The starting design was a nanobody of 114 residues, modelled against a universal stress protein from Pseudomonadota. It sat along a target helix and the loop leading into it.

Target sequence: MLILLVAVDGSAYSDRALGYAMARVANSREAVELRLLNVQLPLGGVNVKLFISAESQQEYSREQGLEVLAASRERLAQAGIACQHHIGVGDPGQVIADYARSTGCAEVIMGTQGRGALAGAVMGSVAQKVVNLSPVPVVLVK

Starting nanobody: QVQLVESGGGLVQAEGSLRLSCLVSGDVLITLLMGWYRQAPGKQREFVARISESGKIKYADSVRGRFTISKDNSKKTLYLQMGSLQPEDTAVYYCRLIGLRIYWGQGTQVTVSS

Structure prediction before any mutation:
Amino acid sequence: MLILLVAVDGSAYSDRALGYAMARVANSREAVELRLLNVQLPLGGVNVKLFISAESQQEYSREQGLEVLAASRERLAQAGIACQHHIGVGDPGQVIADYARSTGCAEVIMGTQGRGALAGAVMGSVAQKVVNLSPVPVVLVK
Amino acid sequence: QVQLVESGGGLVQAEGSLRLSCLVSGDVLITLLMGWYRQAPGKQREFVARISESGKIKYADSVRGRFTISKDNSKKTLYLQMGSLQPEDTAVYYCRLIGLRIYWGQGTQVTVSS
Repeated sequence: MLILLVAVDGSAYSDRALGYAMARVANSREAVELRLLNVQLPLGGVNVKLFISAESQQEYSREQGLEVLAASRERLAQAGIACQHHIGVGDPGQVIADYARSTGCAEVIMGTQGRGALAGAVMGSVAQKVVNLSPVPVVLVK
Repeated sequence: QVQLVESGGGLVQAEGSLRLSCLVSGDVLITLLMGWYRQAPGKQREFVARISESGKIKYADSVRGRFTISKDNSKKTLYLQMGSLQPEDTAVYYCRLIGLRIYWGQGTQVTVSS
């Protein structure tokens, strides 16, 4: 069983990354499991964290992350491709690398940039951080 | 103490309309999300619609195009305008607010007759 982690943020870049992962599933002789990961930023600063319960933070992040993943999950369902999903909270590059480590995935698949793409940048800050931190190969999709 | 009180439920004929209201009372310092859920007899509670503090809206597929969520911050009230009602919309409708804690209302019954 080959596990491929796909980082999804709702951008056109992550959409193309998902397309690449779907092609890998279609062309693989080996059983492939896709895992979708969306990373949500923590709510507010330190003062907000002191007032908002862990339960509220978790439920808010879960619902926001599921909303980001909705189109991707539907696209996979329409293609008959089973997936698992996870919504992490924290710094996106760190969370992606940590999740790759803990799940034993073979590869991380993600866009070269994301929702905060900078004009003239070749590679977004999250992609740069994942390349630096990832314990496994990273496939960057343009 | 924060309380959510739903109103506007009732019995309505198929293809009819209802408007649900959810009045929020008490010291709600932070509102992250508000939404509507429903539970039919013998079924799990299901998502209907939600609206964020910034006004971003999401609907369940089963109600998209027929229901409209809105809020009035000055009245501290969340609304659900339900149109083209069908018997499968029959349920207890609950208001939920995610803020400092998660708050639920007591629910209001909507019954759609054929």

The structures and effects described here came from structure prediction and may not reflect real binding. Numbering runs sequentially along each chain, without an antibody scheme.

The helix presented a row of acids: Glu55, Glu59, Glu63 and Glu67. The binder met them with salt bridges from Arg50, Lys56 and Arg96, and a hydrogen bond from framework Tyr37. Its CDR1 and CDR3 loops laid aliphatic side chains on the target's Phe51, Ile52 and Tyr60, while the CDR3 backbone hydrogen-bonded to the target's Ser53 and Ser56. Each candidate carried replacements in the binder and was compared with the template, the best design up to that point.

For this binder, Leu33→Arg was predicted to help binding. The CDR1 leucine had rested against the target's Tyr60 and Glu63. Arginine kept those contacts, added a salt bridge to Glu63 and hydrogen-bonded to Gln64. Its long stem and charged tip probably suited a spot where an aromatic ring adjoins an acid. This candidate became the template.

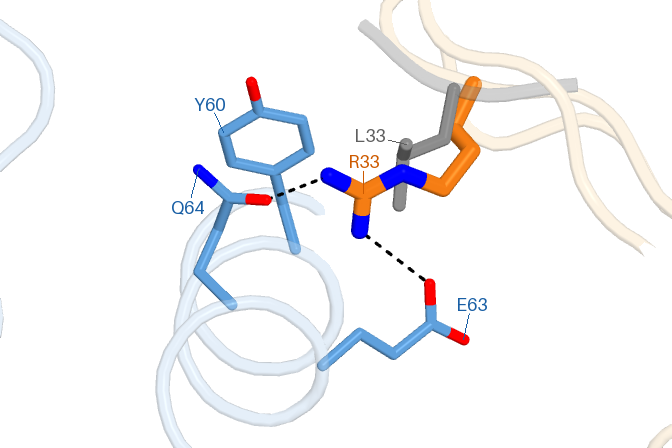
Leu33→Arg beside Tyr60, Glu63 and Gln64, with the old side chain gray, the new one orange and target residues blue. The close-ups each come from a single predicted structure, whose polar contacts are dashed; a bond that most other predictions lack is treated as absent in the text.

Ile30→Met + Ile98→Lys + Gly99→Ala likely made a far poorer binder than the template. Ile30 had touched the target's Ile52, Ile98 had lain across Ser56, Glu59 and Tyr60, and the Gly99 backbone had bonded to Ser56. The candidate could not be placed reliably, and no single replacement could be blamed.

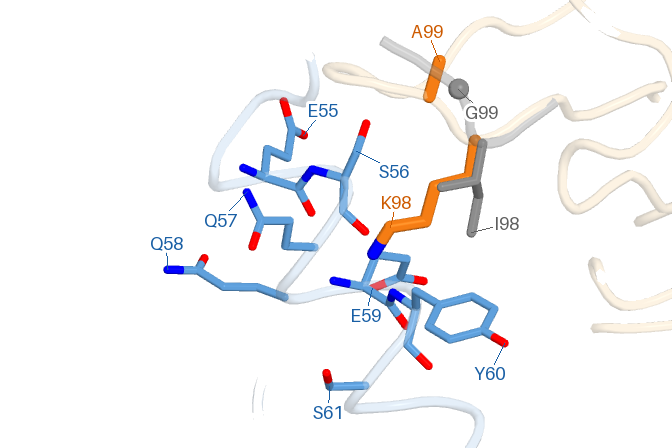
Ile98→Lys + Gly99→Ala overlaid on the template's pose, near target Ser56, Glu59 and Tyr60.

Computationally, the binder carrying Arg50→Pro bound very unfavorably compared with the template. This CDR2 arginine had paired with the target's Glu63 and Glu67. Proline removed the charge and may have distorted the backbone, and no dependable pose emerged.

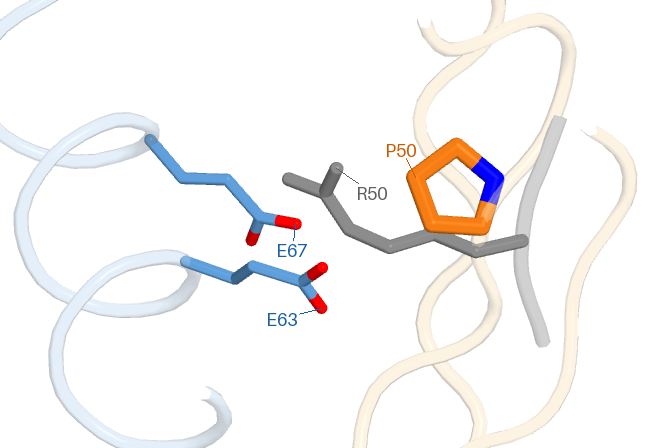
Arg50→Pro overlaid on the template's pose, facing target Glu63 and Glu67.

Leu32→Phe + Ile98→Pro + Leu100→Arg was predicted to hinder binding severely. Leu32 and Ile98 had both leaned on the target's Tyr60, and Leu100 had covered Phe51 and Ile52 while bonding to Ser53 through its backbone. Added bulk, a constrained loop or a charge on a hydrophobic patch could each explain why the docking became uncertain.

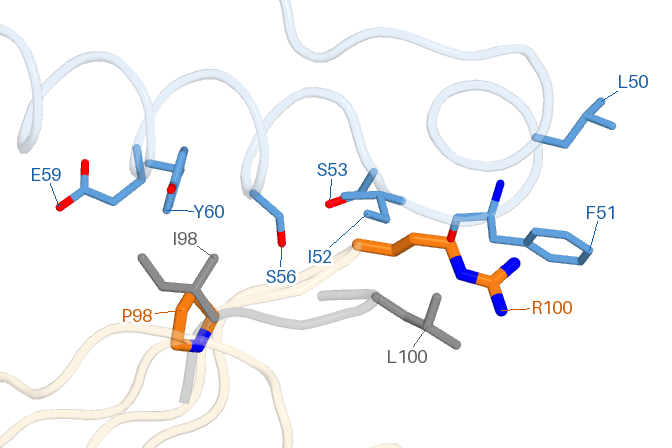
Leu100→Arg + Ile98→Pro overlaid on the template's pose, near target Phe51, Ile52 and Tyr60.

Arg33→Thr + Lys56→Arg + Leu100→Ser likely gave a much weaker binder, with no trustworthy pose. Threonine could not reproduce the salt bridge to the target's Glu63, and serine offered little to Phe51 and Ile52. Position 56, previously paired with Glu67, kept its charge. The individual effects could not be separated.

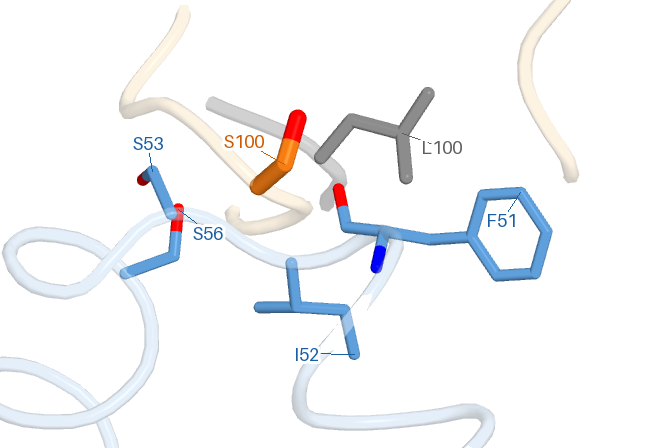
Leu100→Ser overlaid on the template's pose, near target Phe51, Ile52 and Ser53.

Computationally, the binder carrying Arg50→Gln fared far worse than the template and had no clear placement. Glutamine is easy on the backbone and can hydrogen-bond, but cannot form salt bridges with the target's Glu63 and Glu67. Together with the proline result, this suggested that arginine's charge and reach mattered.

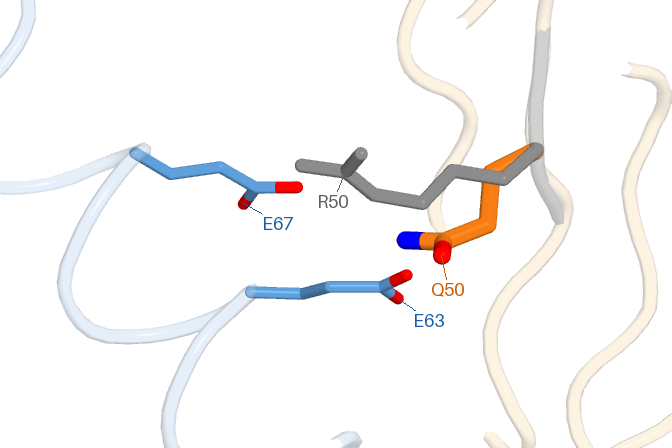
Arg50→Gln overlaid on the template's pose, facing target Glu63 and Glu67.

For this binder, Ile98→His was expected to harm binding greatly. No convincing complex was found. A flat, polar ring was presumably a poor substitute for the aliphatic side chain fitted against the target's Ser56, Glu59 and Tyr60.

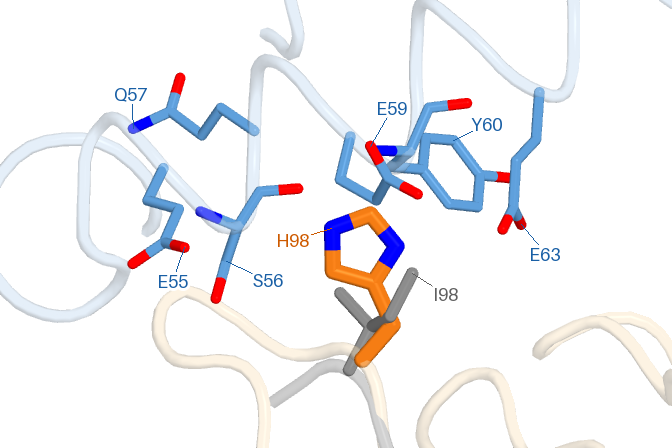
Ile98→His overlaid on the template's pose, near target Ser56, Glu59 and Tyr60.

Ile102→Tyr likely produced a far poorer binder, again without a reliable pose. This CDR3 isoleucine had nestled against the target's Glu55, Ser56 and Glu59, with a backbone hydrogen bond to Ser56. Tyrosine may have been too large for that spot.

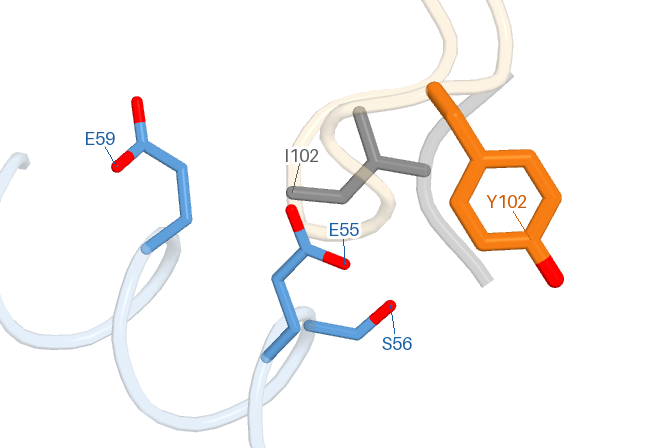
Ile102→Tyr overlaid on the template's pose, beside target Glu55, Ser56 and Glu59.

Computationally, the binder carrying Ile102→Thr also bound much less favorably, and its placement was unresolved. Threonine branches like isoleucine but is smaller and polar. The position therefore seemed to need a medium hydrophobic group, even among glutamates, whose carbon stems offer surface for packing.

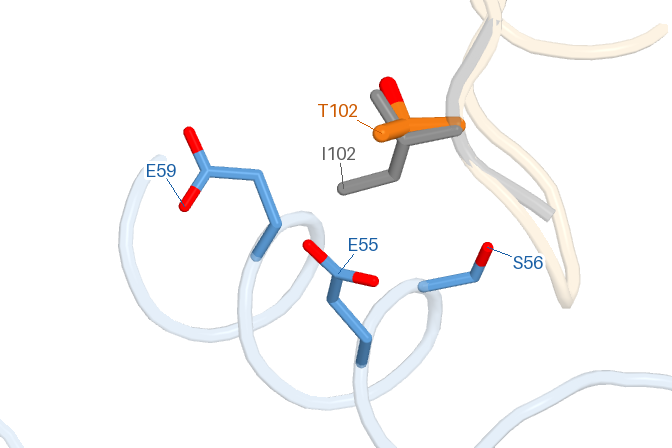
Ile102→Thr overlaid on the template's pose, beside target Glu55, Ser56 and Glu59.

Leu32→Gln + Gly99→Arg + Arg101→Lys was predicted to weaken binding sharply. Leu32 had contacted the target's Tyr60, and the backbones of Gly99 and Arg101 had bonded to Ser56. The candidate found no settled orientation, perhaps because it lost hydrophobic contact or because a side chain at 99 crowded the loop.

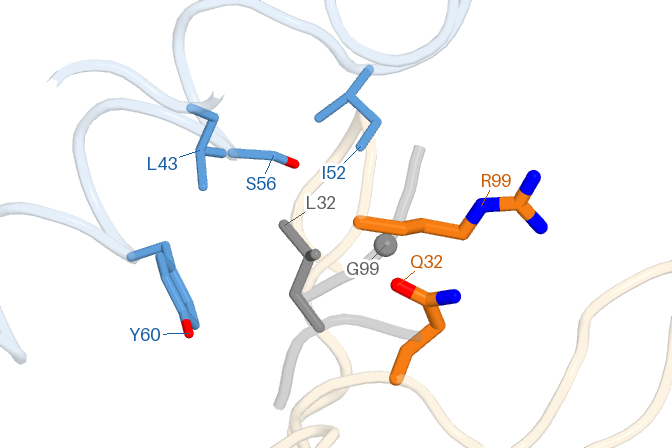
Gly99→Arg + Leu32→Gln overlaid on the template's pose, near target Leu43, Ile52, Ser56 and Tyr60.

Ile98→Val + Gly99→Ala + Leu100→Gly likely made a much poorer binder, with no credible pose. It shortened side chains that had met the target's Tyr60, Phe51 and Ile52, and shifted the loop's flexible glycine along by one place. Either could have unsettled CDR3.

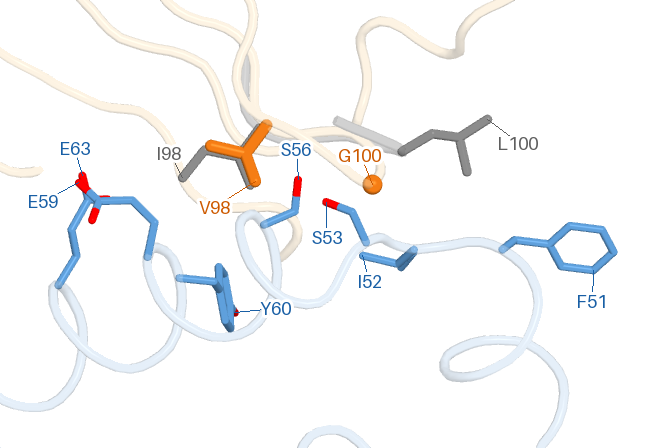
Leu100→Gly + Ile98→Val overlaid on the template's pose, near target Phe51, Ile52 and Tyr60.

Computationally, the binder carrying Ile98→Leu bound favorably compared with the template. Leucine kept the target's Glu59 and Tyr60 but let go of Ser56. Elsewhere, the binder's Leu29 and Ile30 reached Phe51, and Ile30 also met Asn47. Arg33 lost its packing on Glu63, and Leu100 lost Ile52 and its backbone pairing with Ser53. Moving the branch point while staying aliphatic apparently let the loops settle differently. This candidate became the template.

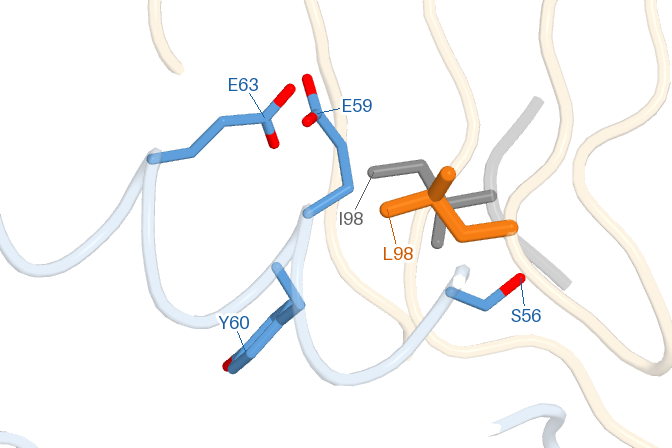
Ile98→Leu beside target Ser56, Glu59, Tyr60 and Glu63.

For this binder, Ile30→Asp + Thr31→Ile + Leu100→Ala was predicted to improve binding. Asp30 kept the target's Phe51 and Ile52 but lost Asn47, and position 31 only grazed Ile52 before and after. Leu100 had packed and backbone-bonded with Phe51, whereas alanine merely brushed Phe51 and Ser53. These thinner contacts did not explain the gain. All three replacements passed into the template together.

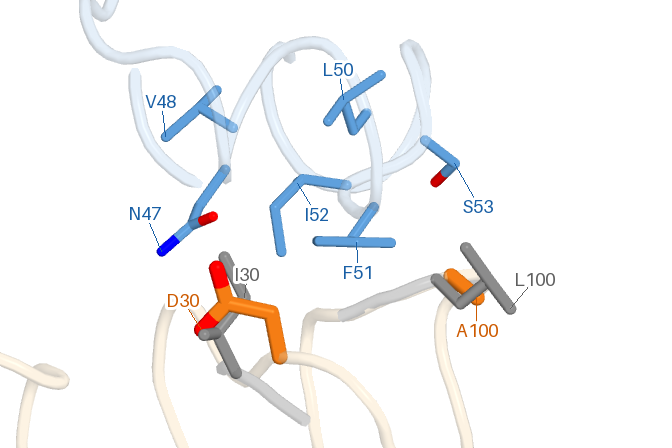
Ile30→Asp + Leu100→Ala near target Asn47, Phe51, Ile52 and Ser53.

Asp30→His + Ile31→Leu + Leu98→Ile likely gave a far poorer binder than the template. His30 still touched the target's Phe51 and Ile52, but Leu31 made no lasting contact and Ile98 missed Tyr60. The binder's Leu29 left Phe51, Leu32 left Leu43, and backbone bonding with Ser53 shifted toward Ala100 from Gly99. Arg50 gained packing on Glu67. The loss fitted a preference for leucine at 98, though that replacement was not isolated here.

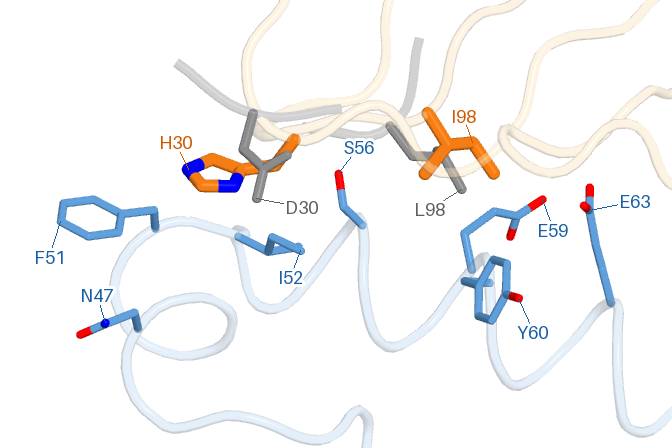
Leu98→Ile + Asp30→His near target Phe51, Ile52, Glu59 and Tyr60.

Computationally, the binder carrying Lys58→Ala bound unfavorably compared with the template. This CDR2 lysine had lain against the target's Glu67, which alanine scarcely reached. Its length, and perhaps its charge near the acid, seemed useful.

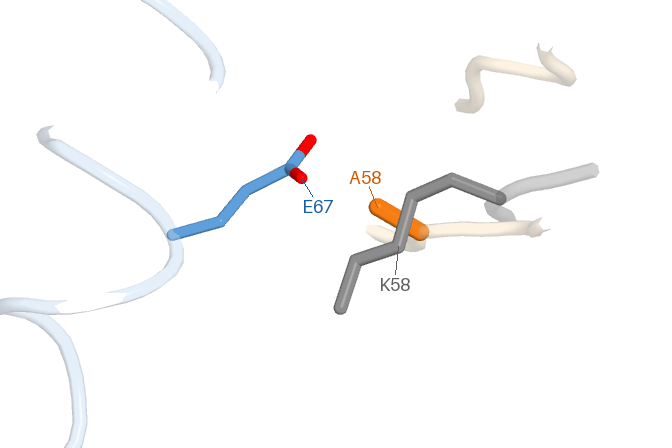
Lys58→Ala beside target Glu67.

For this binder, Asp30→Ser was predicted to be about binding-neutral. Serine kept the target's Phe51 and lost Ile52, suggesting that neither that contact nor the negative charge was essential. The template retained aspartate.

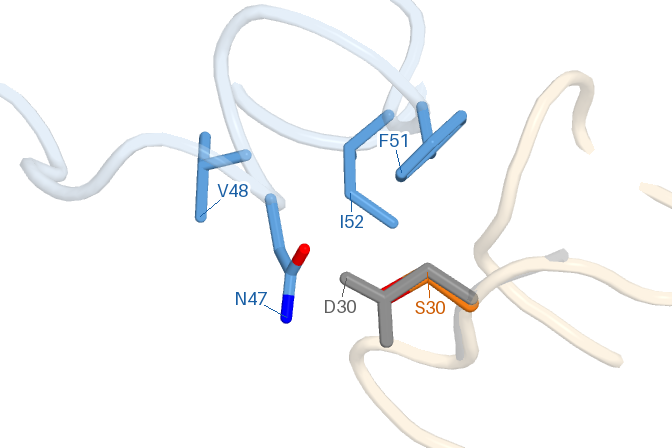
Asp30→Ser near target Asn47, Phe51 and Ile52.

The best design thus carried Ile30→Asp + Thr31→Ile + Leu33→Arg + Ile98→Leu + Leu100→Ala. It had a confidently modelled interface and was predicted to bind far better than the start.

Final nanobody: QVQLVESGGGLVQAEGSLRLSCLVSGDVLDILRMGWYRQAPGKQREFVARISESGKIKYADSVRGRFTISKDNSKKTLYLQMGSLQPEDTAVYYCRLLGARIYWGQGTQVTVSS

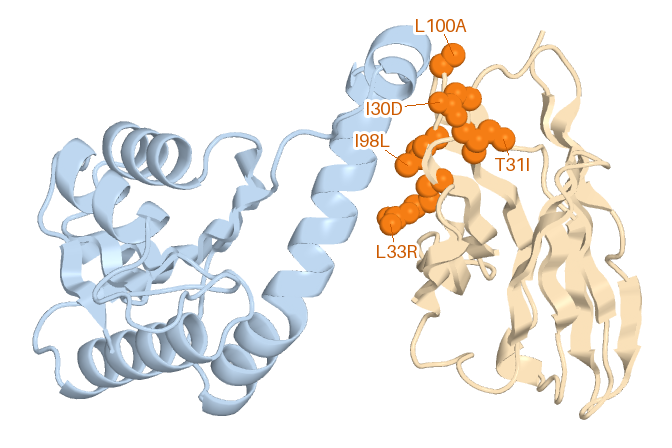
The final complex, with the target pale blue, the binder pale orange and the side chains that differ from the start as orange spheres.

The predictions favored long, positive side chains facing the target's Glu59, Glu63 and Glu67: arginine at binder positions 33 and 50 and lysine at 58, alongside the unchanged Arg96 and Tyr37. Against the target's Tyr60 and the Glu55 to Glu59 stretch, they favored medium aliphatic residues, specifically Leu98 and Ile102. Leu29 and Leu32 covered the target's Phe51, Leu43 and Ile52, while position 30 accepted either aspartate or serine and position 100 could be as small as alanine.

They disfavored neutralizing Arg50, truncating Lys58, and putting histidine at 98 or tyrosine or threonine at 102. Gly99, whose backbone bonded to the target's Ser53 and Ser56, also looked worth keeping, although it was only ever replaced along with other residues.